# Side-chain replacements in a minibinder against an archaeal winged helix protein

The target was an ArnR1-like winged helix-turn-helix domain-containing protein from Archaea.

Target sequence, possibly a single domain: MSDIGIVLSNPLRAKIFKAICEGEDPENVAKRARIPTLLLKREIDFLIEKGIIELSDNRYVPTEKGRKIYESIEW

Starting binder sequence: QALSDEELAFLDEEYLKSYILIYKTLSKTGGSDEAMAKAYQIVYQPLKDNGYSDKQAERILRKAERLIKKLLKAKKQ

Predicted structure:
Amino acid sequence: MSDIGIVLSNPLRAKIFKAICEGEDPENVAKRARIPTLLLKREIDFLIEKGIIELSDNRYVPTEKGRKIYESIEW
Amino acid sequence: QALSDEELAFLDEEYLKSYILIYKTLSKTGGSDEAMAKAYQIVYQPLKDNGYSDKQAERILRKAERLIKKLLKAKKQ
């Protein structure tokens, strides 16, 4: 599955990823979209496992791979 | 027991948005028909993984294709 597909094939994952790349706290997006905390954690863990985001200085930020994916998507 | 009608309607809309974003992204650098076919392939398996039958997944993806074609036609006007 393409990198774009990894992120965009799950719509909640796409929302969480977009927020992280734009510097927003993903918990704020989860509150607005009524995403359960357990599901938020699962999608964050998935994105970390795929090397798309990372935890840096107590914040989730995109990796270089993540930034390239974000820039390729026609939001 | 299968998903309720309300749950299906909500998830249907979310997967339609997913299809549209993939189509928009792929169609920037490729043909429209190819982008639709790839978006179909990319979204089909996640639908199945989330409990959709083949028929339900096909219904959502055909709806998404129809919406894309409608939007393309509206742009010409």

All structures and outcomes described here were predicted by a model, and none was measured in an experiment.

## Trial 1: Y19->M

Replacing Y19 with methionine in the binder's first helix was predicted to diminish binding. Y19 had no stable contact with the target, and the variant could not be placed reliably, so the contacts did not explain the loss.

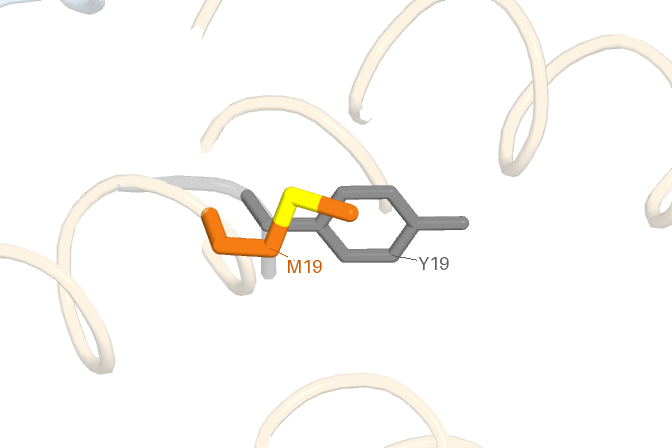
Y19->M, with the old side chain in gray and the new one in orange; target residues, blue in other close-ups, were too distant to draw. Dashes in these pictures mark polar contacts in a single prediction; the description keeps to bonds found in a majority of the models.

## Trial 2: E14->L/S18->V

The first-helix pair E14->L/S18->V was disfavored by the calculation. Binder E14 had formed a salt bridge with target K15, binder S18 had hydrogen-bonded to the backbone of target L8, and both had rested against target P11. Neither nonpolar replacement could supply those polar bonds, which may explain why no dependable binding mode emerged.

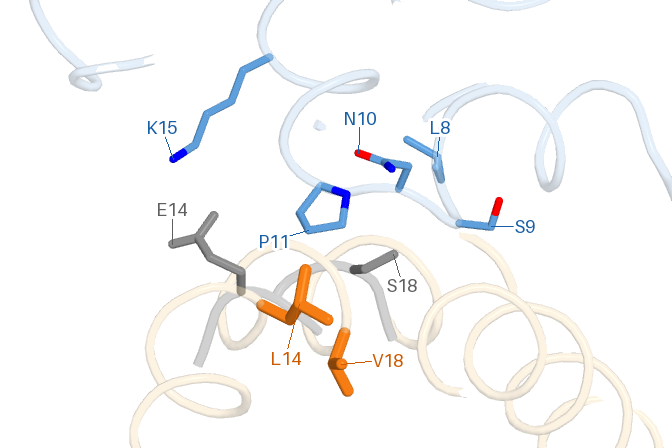
E14->L/S18->V, overlaid on the earlier pose near target L8, P11 and K15.

## Trial 3: P46->L

In the binder's second helix, P46->L was expected to reduce affinity. The compact proline ring had sat against target S9, whereas the variant's position was uncertain. Leucine may have needed more room than this spot offered.

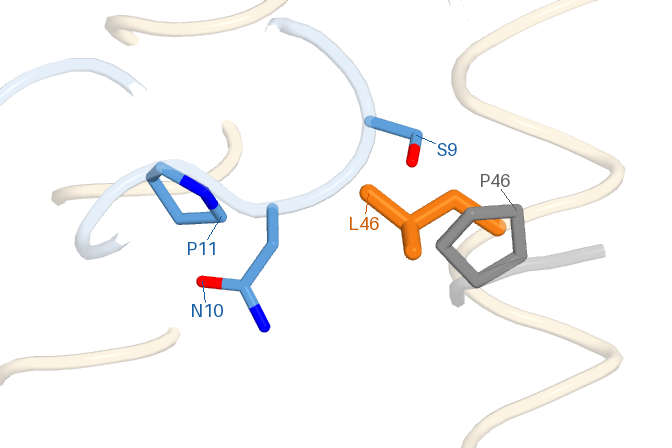
P46->L beside target S9, N10 and P11.

## Trial 4: E14->Q/T25->I

With E14->Q/T25->I, the design was less likely to bind, by the model. Binder T25, on the first helix, had touched target I4 and I73 while hydrogen-bonding to the backbone of target E74. Isoleucine lacked its hydroxyl, and glutamine lacked the charge that had paired E14 with target K15. Either loss could have left the complex poorly defined.

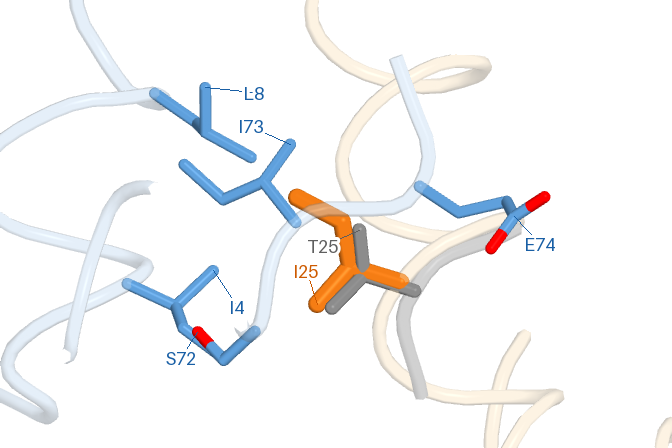
T25->I, overlaid on the earlier pose near target I4, I73 and E74.

## Trial 5: Y15->L/K24->P

The replacements Y15->L/K24->P were predicted to be damaging. Binder Y15 had leaned on target P11, and binder K24 had hydrogen-bonded to the backbone of target E74 and W75. The variant found no convincing fit. Proline probably both lost those bonds and strained the first helix, although the missing aromatic ring may also have mattered.

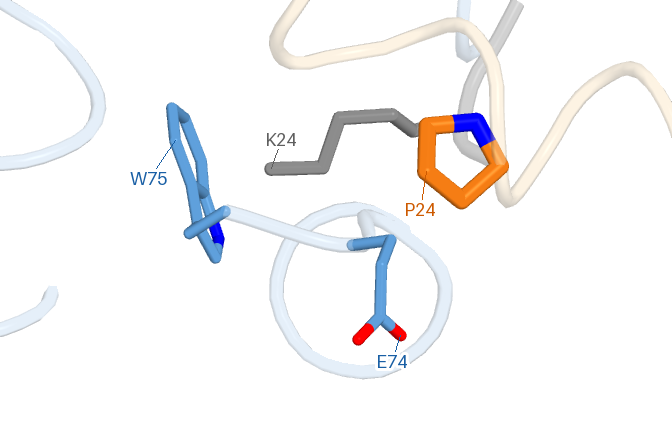
K24->P, overlaid on the earlier pose near target E74 and W75.

## Trial 6: E14->K/S18->P/I42->V

The calculation disfavored E14->K/S18->P/I42->V. Lysine put a positive charge where the binder had paired with the positive target K15, and proline replaced a hydrogen-bonding serine within a helix. Binder I42, on the second helix, had only grazed target M1, S2, G5 and S9. Charge repulsion and helix distortion were plausible causes, but there was no reliable complex to inspect.

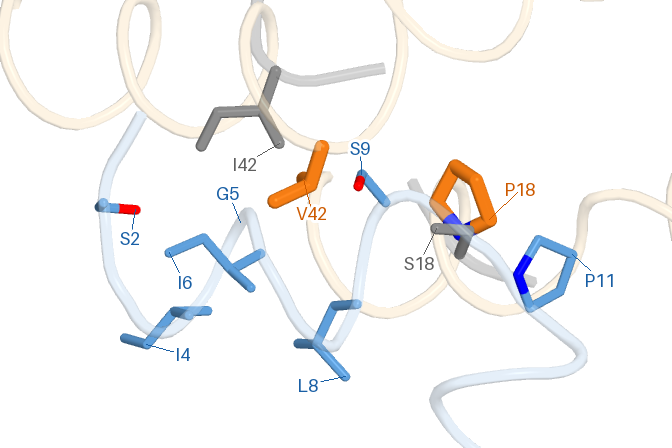
S18->P/I42->V, overlaid on the earlier pose near target G5, L8, S9 and P11.

## Trial 7: Y15->E

On its own, Y15->E was expected to reduce affinity. The binder's tyrosine had lain against target P11, and with glutamate the model could not settle on an arrangement. Aromatic rings often pair well with proline, so a charged side chain was probably a poor substitute.

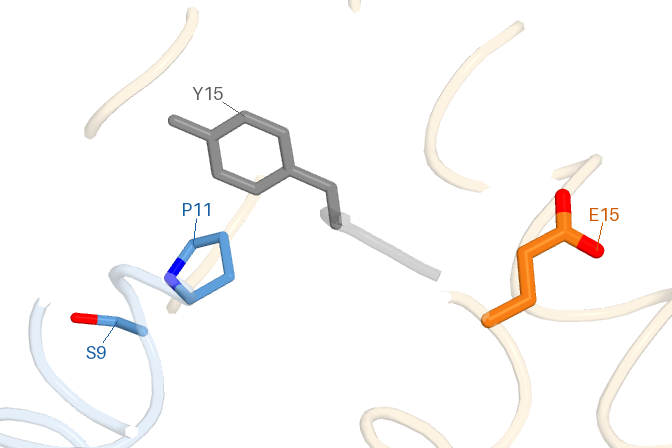
Y15->E, overlaid on the earlier pose near target S9 and P11.

## Trial 8: I22->L/L26->V

Making I22->L/L26->V in the first helix was predicted to diminish binding. Binder I22 had nestled against target L8, while binder L26 had no lasting contact. Both positions stayed hydrophobic, yet the variant's placement was doubtful, suggesting that side-chain shape mattered at one or both.

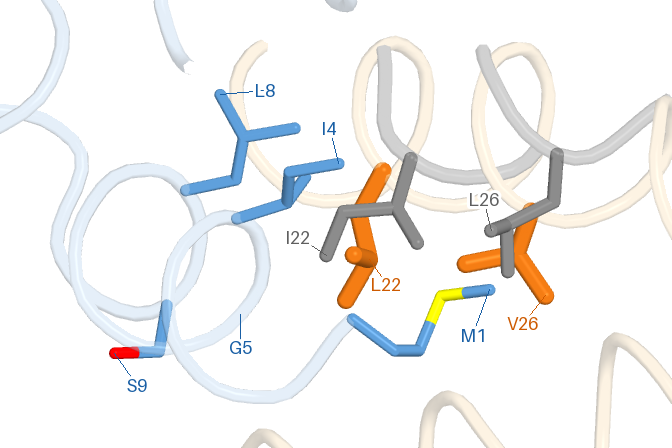
I22->L/L26->V near target I4, G5 and L8.

## Trial 9: E14->D

E14->D left the binder less likely to bind, by the model. Aspartate kept the negative charge but was one methylene shorter, and no trustworthy complex resulted. Glutamate's length may have been needed to lie along target P11 and still reach target K15. The starting design remained the parent sequence.

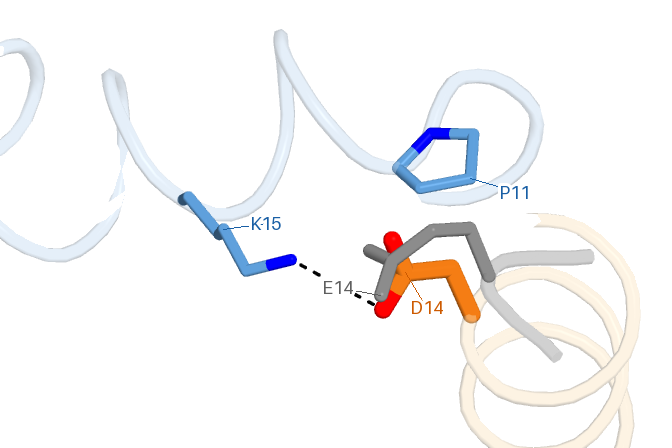
E14->D beside target P11 and K15.

## Trial 10: S18->T/P46->G

The pair S18->T/P46->G was predicted to boost binding, and it entered the parent sequence. Binder T18 pressed against target L8, giving up serine's backbone hydrogen bond and its contact with target P11. Binder G46 only brushed target S9.

Elsewhere, binder L21 gained contact with target I73, and binder Q45 with target M1. Binder K17 no longer sat near the like-charged target K15, while binder K24 lost its bond to the backbone of target W75. Threonine's extra methyl group and glycine's small size may have let the helices settle more comfortably, but neither replacement was tested alone.

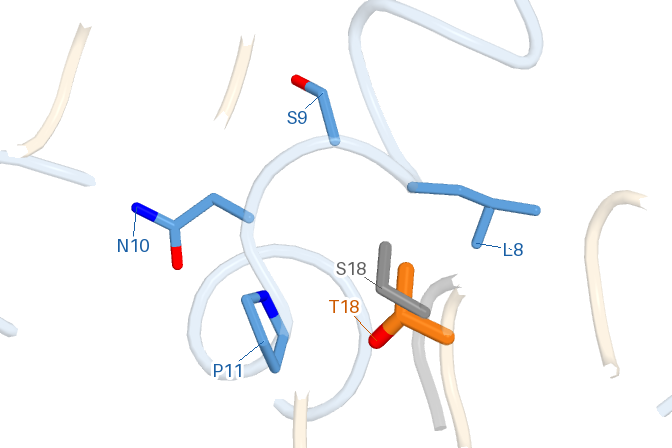
S18->T beside target L8, S9, N10 and P11.

## Trial 11: I22->Q

Against the new parent sequence, I22->Q was strongly disfavored by the calculation. Binder I22 had made hydrophobic contact with target L8, and the variant had no well-defined place on the target. A polar amide was probably costly to bury against a leucine side chain that offered it no hydrogen bonds.

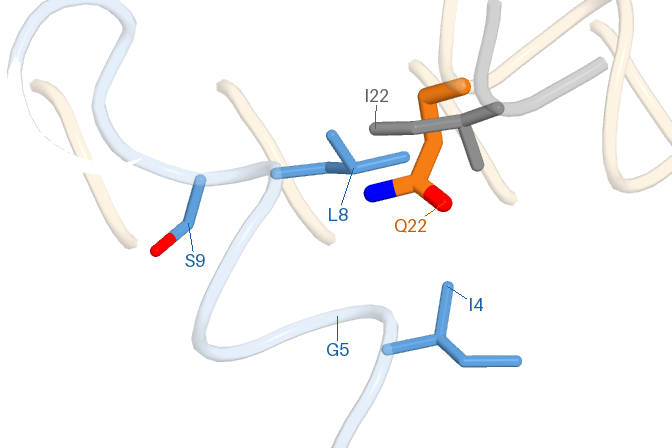
I22->Q near target I4, G5, L8 and S9.

## Trial 12: K24->Y/T25->R/N50->I

Together, K24->Y/T25->R/N50->I were expected to reduce affinity sharply. Binder K24 and T25 had hydrogen-bonded to the backbone of target E74, and binder N50, on the second helix, to target N10. The new contacts could not be assigned with confidence. Arginine may have fitted badly against target I4 and I73, or the lost polar bonds may have been responsible.

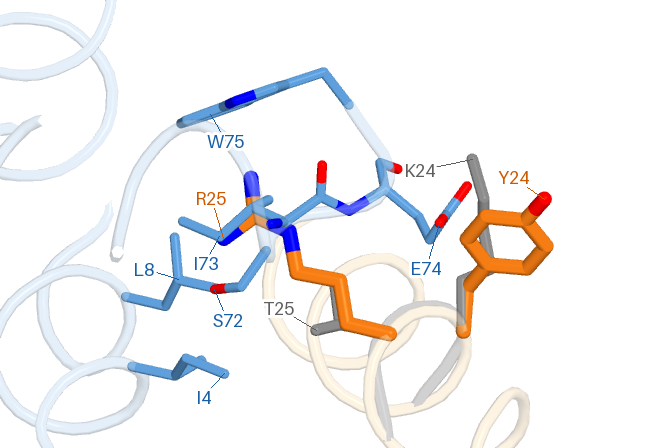
K24->Y/T25->R, overlaid on the earlier pose near target I4, I73, E74 and W75.

## Trial 13: G46->F

G46->F was predicted to be severely damaging. The binder's glycine had lightly touched target S9, and phenylalanine left the docking unresolved. Taken with the earlier leucine, this suggested that position 46 had little space for a bulky side chain.

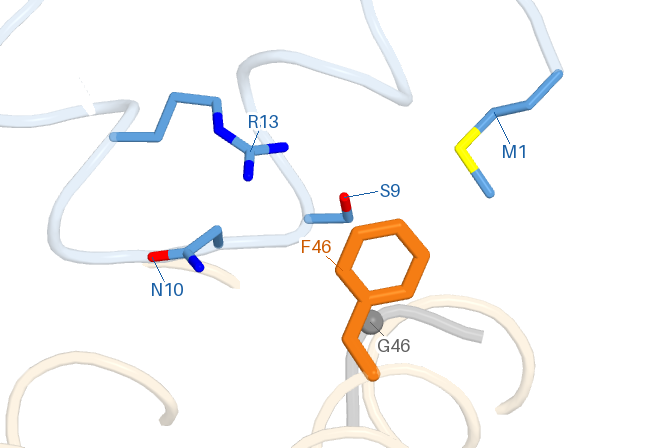
G46->F near target M1, S9, N10 and R13.

## Trial 14: N50->E

The calculation favored N50->E, which was carried into the parent sequence. Binder E50 kept the hydrogen bond to target N10 and added a salt bridge with target R42. It also approached the negative target E43, but the attraction to arginine apparently outweighed that repulsion.

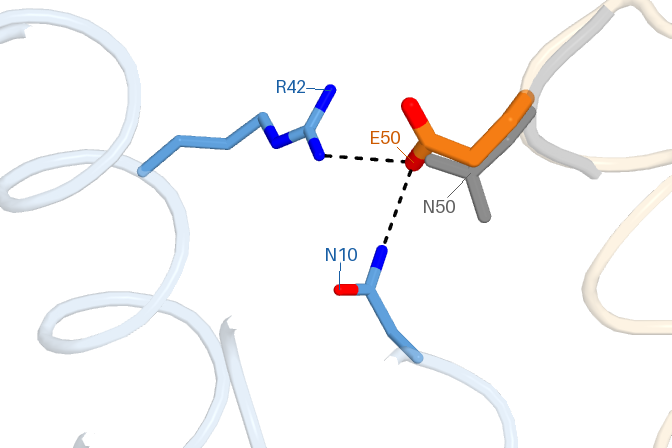
N50->E beside target N10 and R42.

## Trial 15: L26->F/S53->T/E58->K

The combination L26->F/S53->T/E58->K was expected to enhance affinity, and all three replacements were kept. Binder L26 had only skimmed target I4, whereas the larger F26 sat against it. Binder positions 53, in a loop, and 58, in the third helix, made no persistent target contact before or after. Fuller hydrophobic packing was the most visible explanation, though the trial did not isolate it.

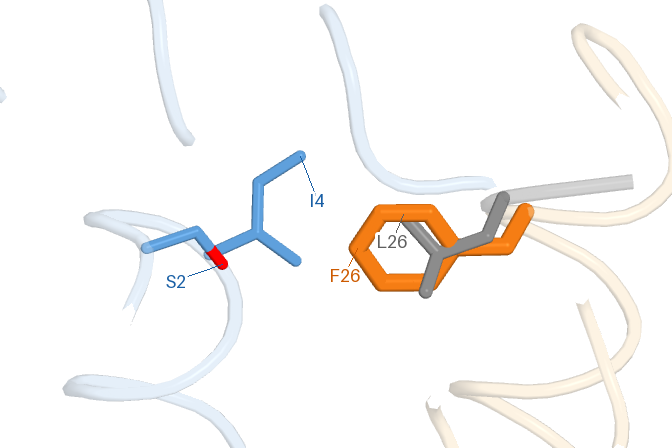
L26->F beside target S2 and I4.

## Trial 16: E14->D

Applied to the updated parent sequence, E14->D was predicted to diminish binding greatly and was not kept. Binder E14 had lain against target P11 and K15, forming a salt bridge with the latter. Aspartate again gave no reliable complex, suggesting that gains elsewhere had not removed the need for glutamate's reach.

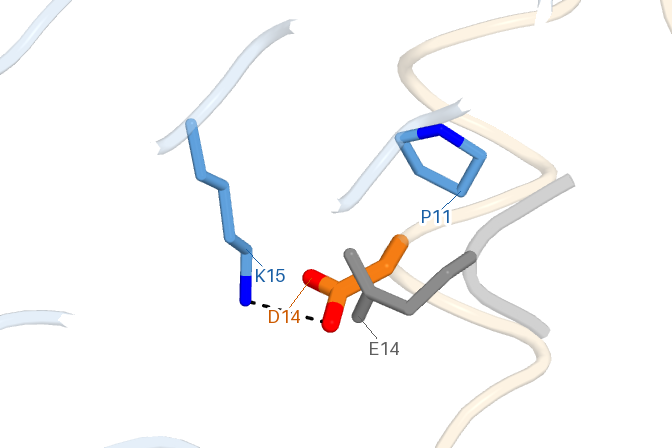
E14->D with target P11 and K15.

## The final design

The best design came from trial 15 and carried S18->T/L26->F/P46->G/N50->E/S53->T/E58->K. By the model, it was far more likely to bind than the starting design, and its interface was predicted with confidence.

Final binder sequence: QALSDEELAFLDEEYLKTYILIYKTFSKTGGSDEAMAKAYQIVYQGLKDEGYTDKQAKRILRKAERLIKKLLKAKKQ

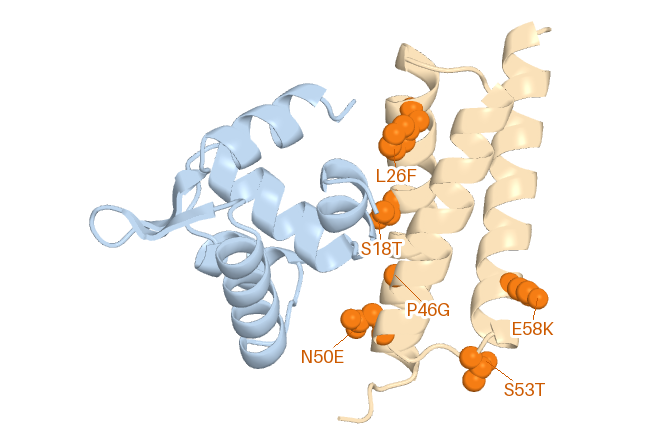
The whole final complex, with the target in pale blue, the binder in pale orange and side chains that differ from the start as orange spheres.

## What the predictions favored against this target

The first helix carried most of the modelled interface. The predictions favored nonpolar surface from binder T18, L21 and I22 around target L8, and from binder T25 and F26 against target I4, with L21 also reaching target I73 and W75. Binder L11 met target L12, and the aromatic binder Y15 covered target P11.

Around this patch, the preferred polar groups were a glutamate at binder position 14 for target K15, and another at position 50 for target N10 and R42. Binder K24 and T25 bonded to the backbone of target E74, with binder K28 alongside. On the second helix, a small residue at 46 accompanied contacts from binder I42 to target G5 and S9, and from binder Q45 to target M1.

Single replacements argued against shortening binder E14, making position 15 acidic, putting a polar side chain at 22 or adding bulk at 46, and against methionine at 19 despite the tyrosine's lack of contacts. Prolines in the first helix and removal of the hydrogen-bonding side chains at 24 and 25 were also disfavored, although only in combination with other changes.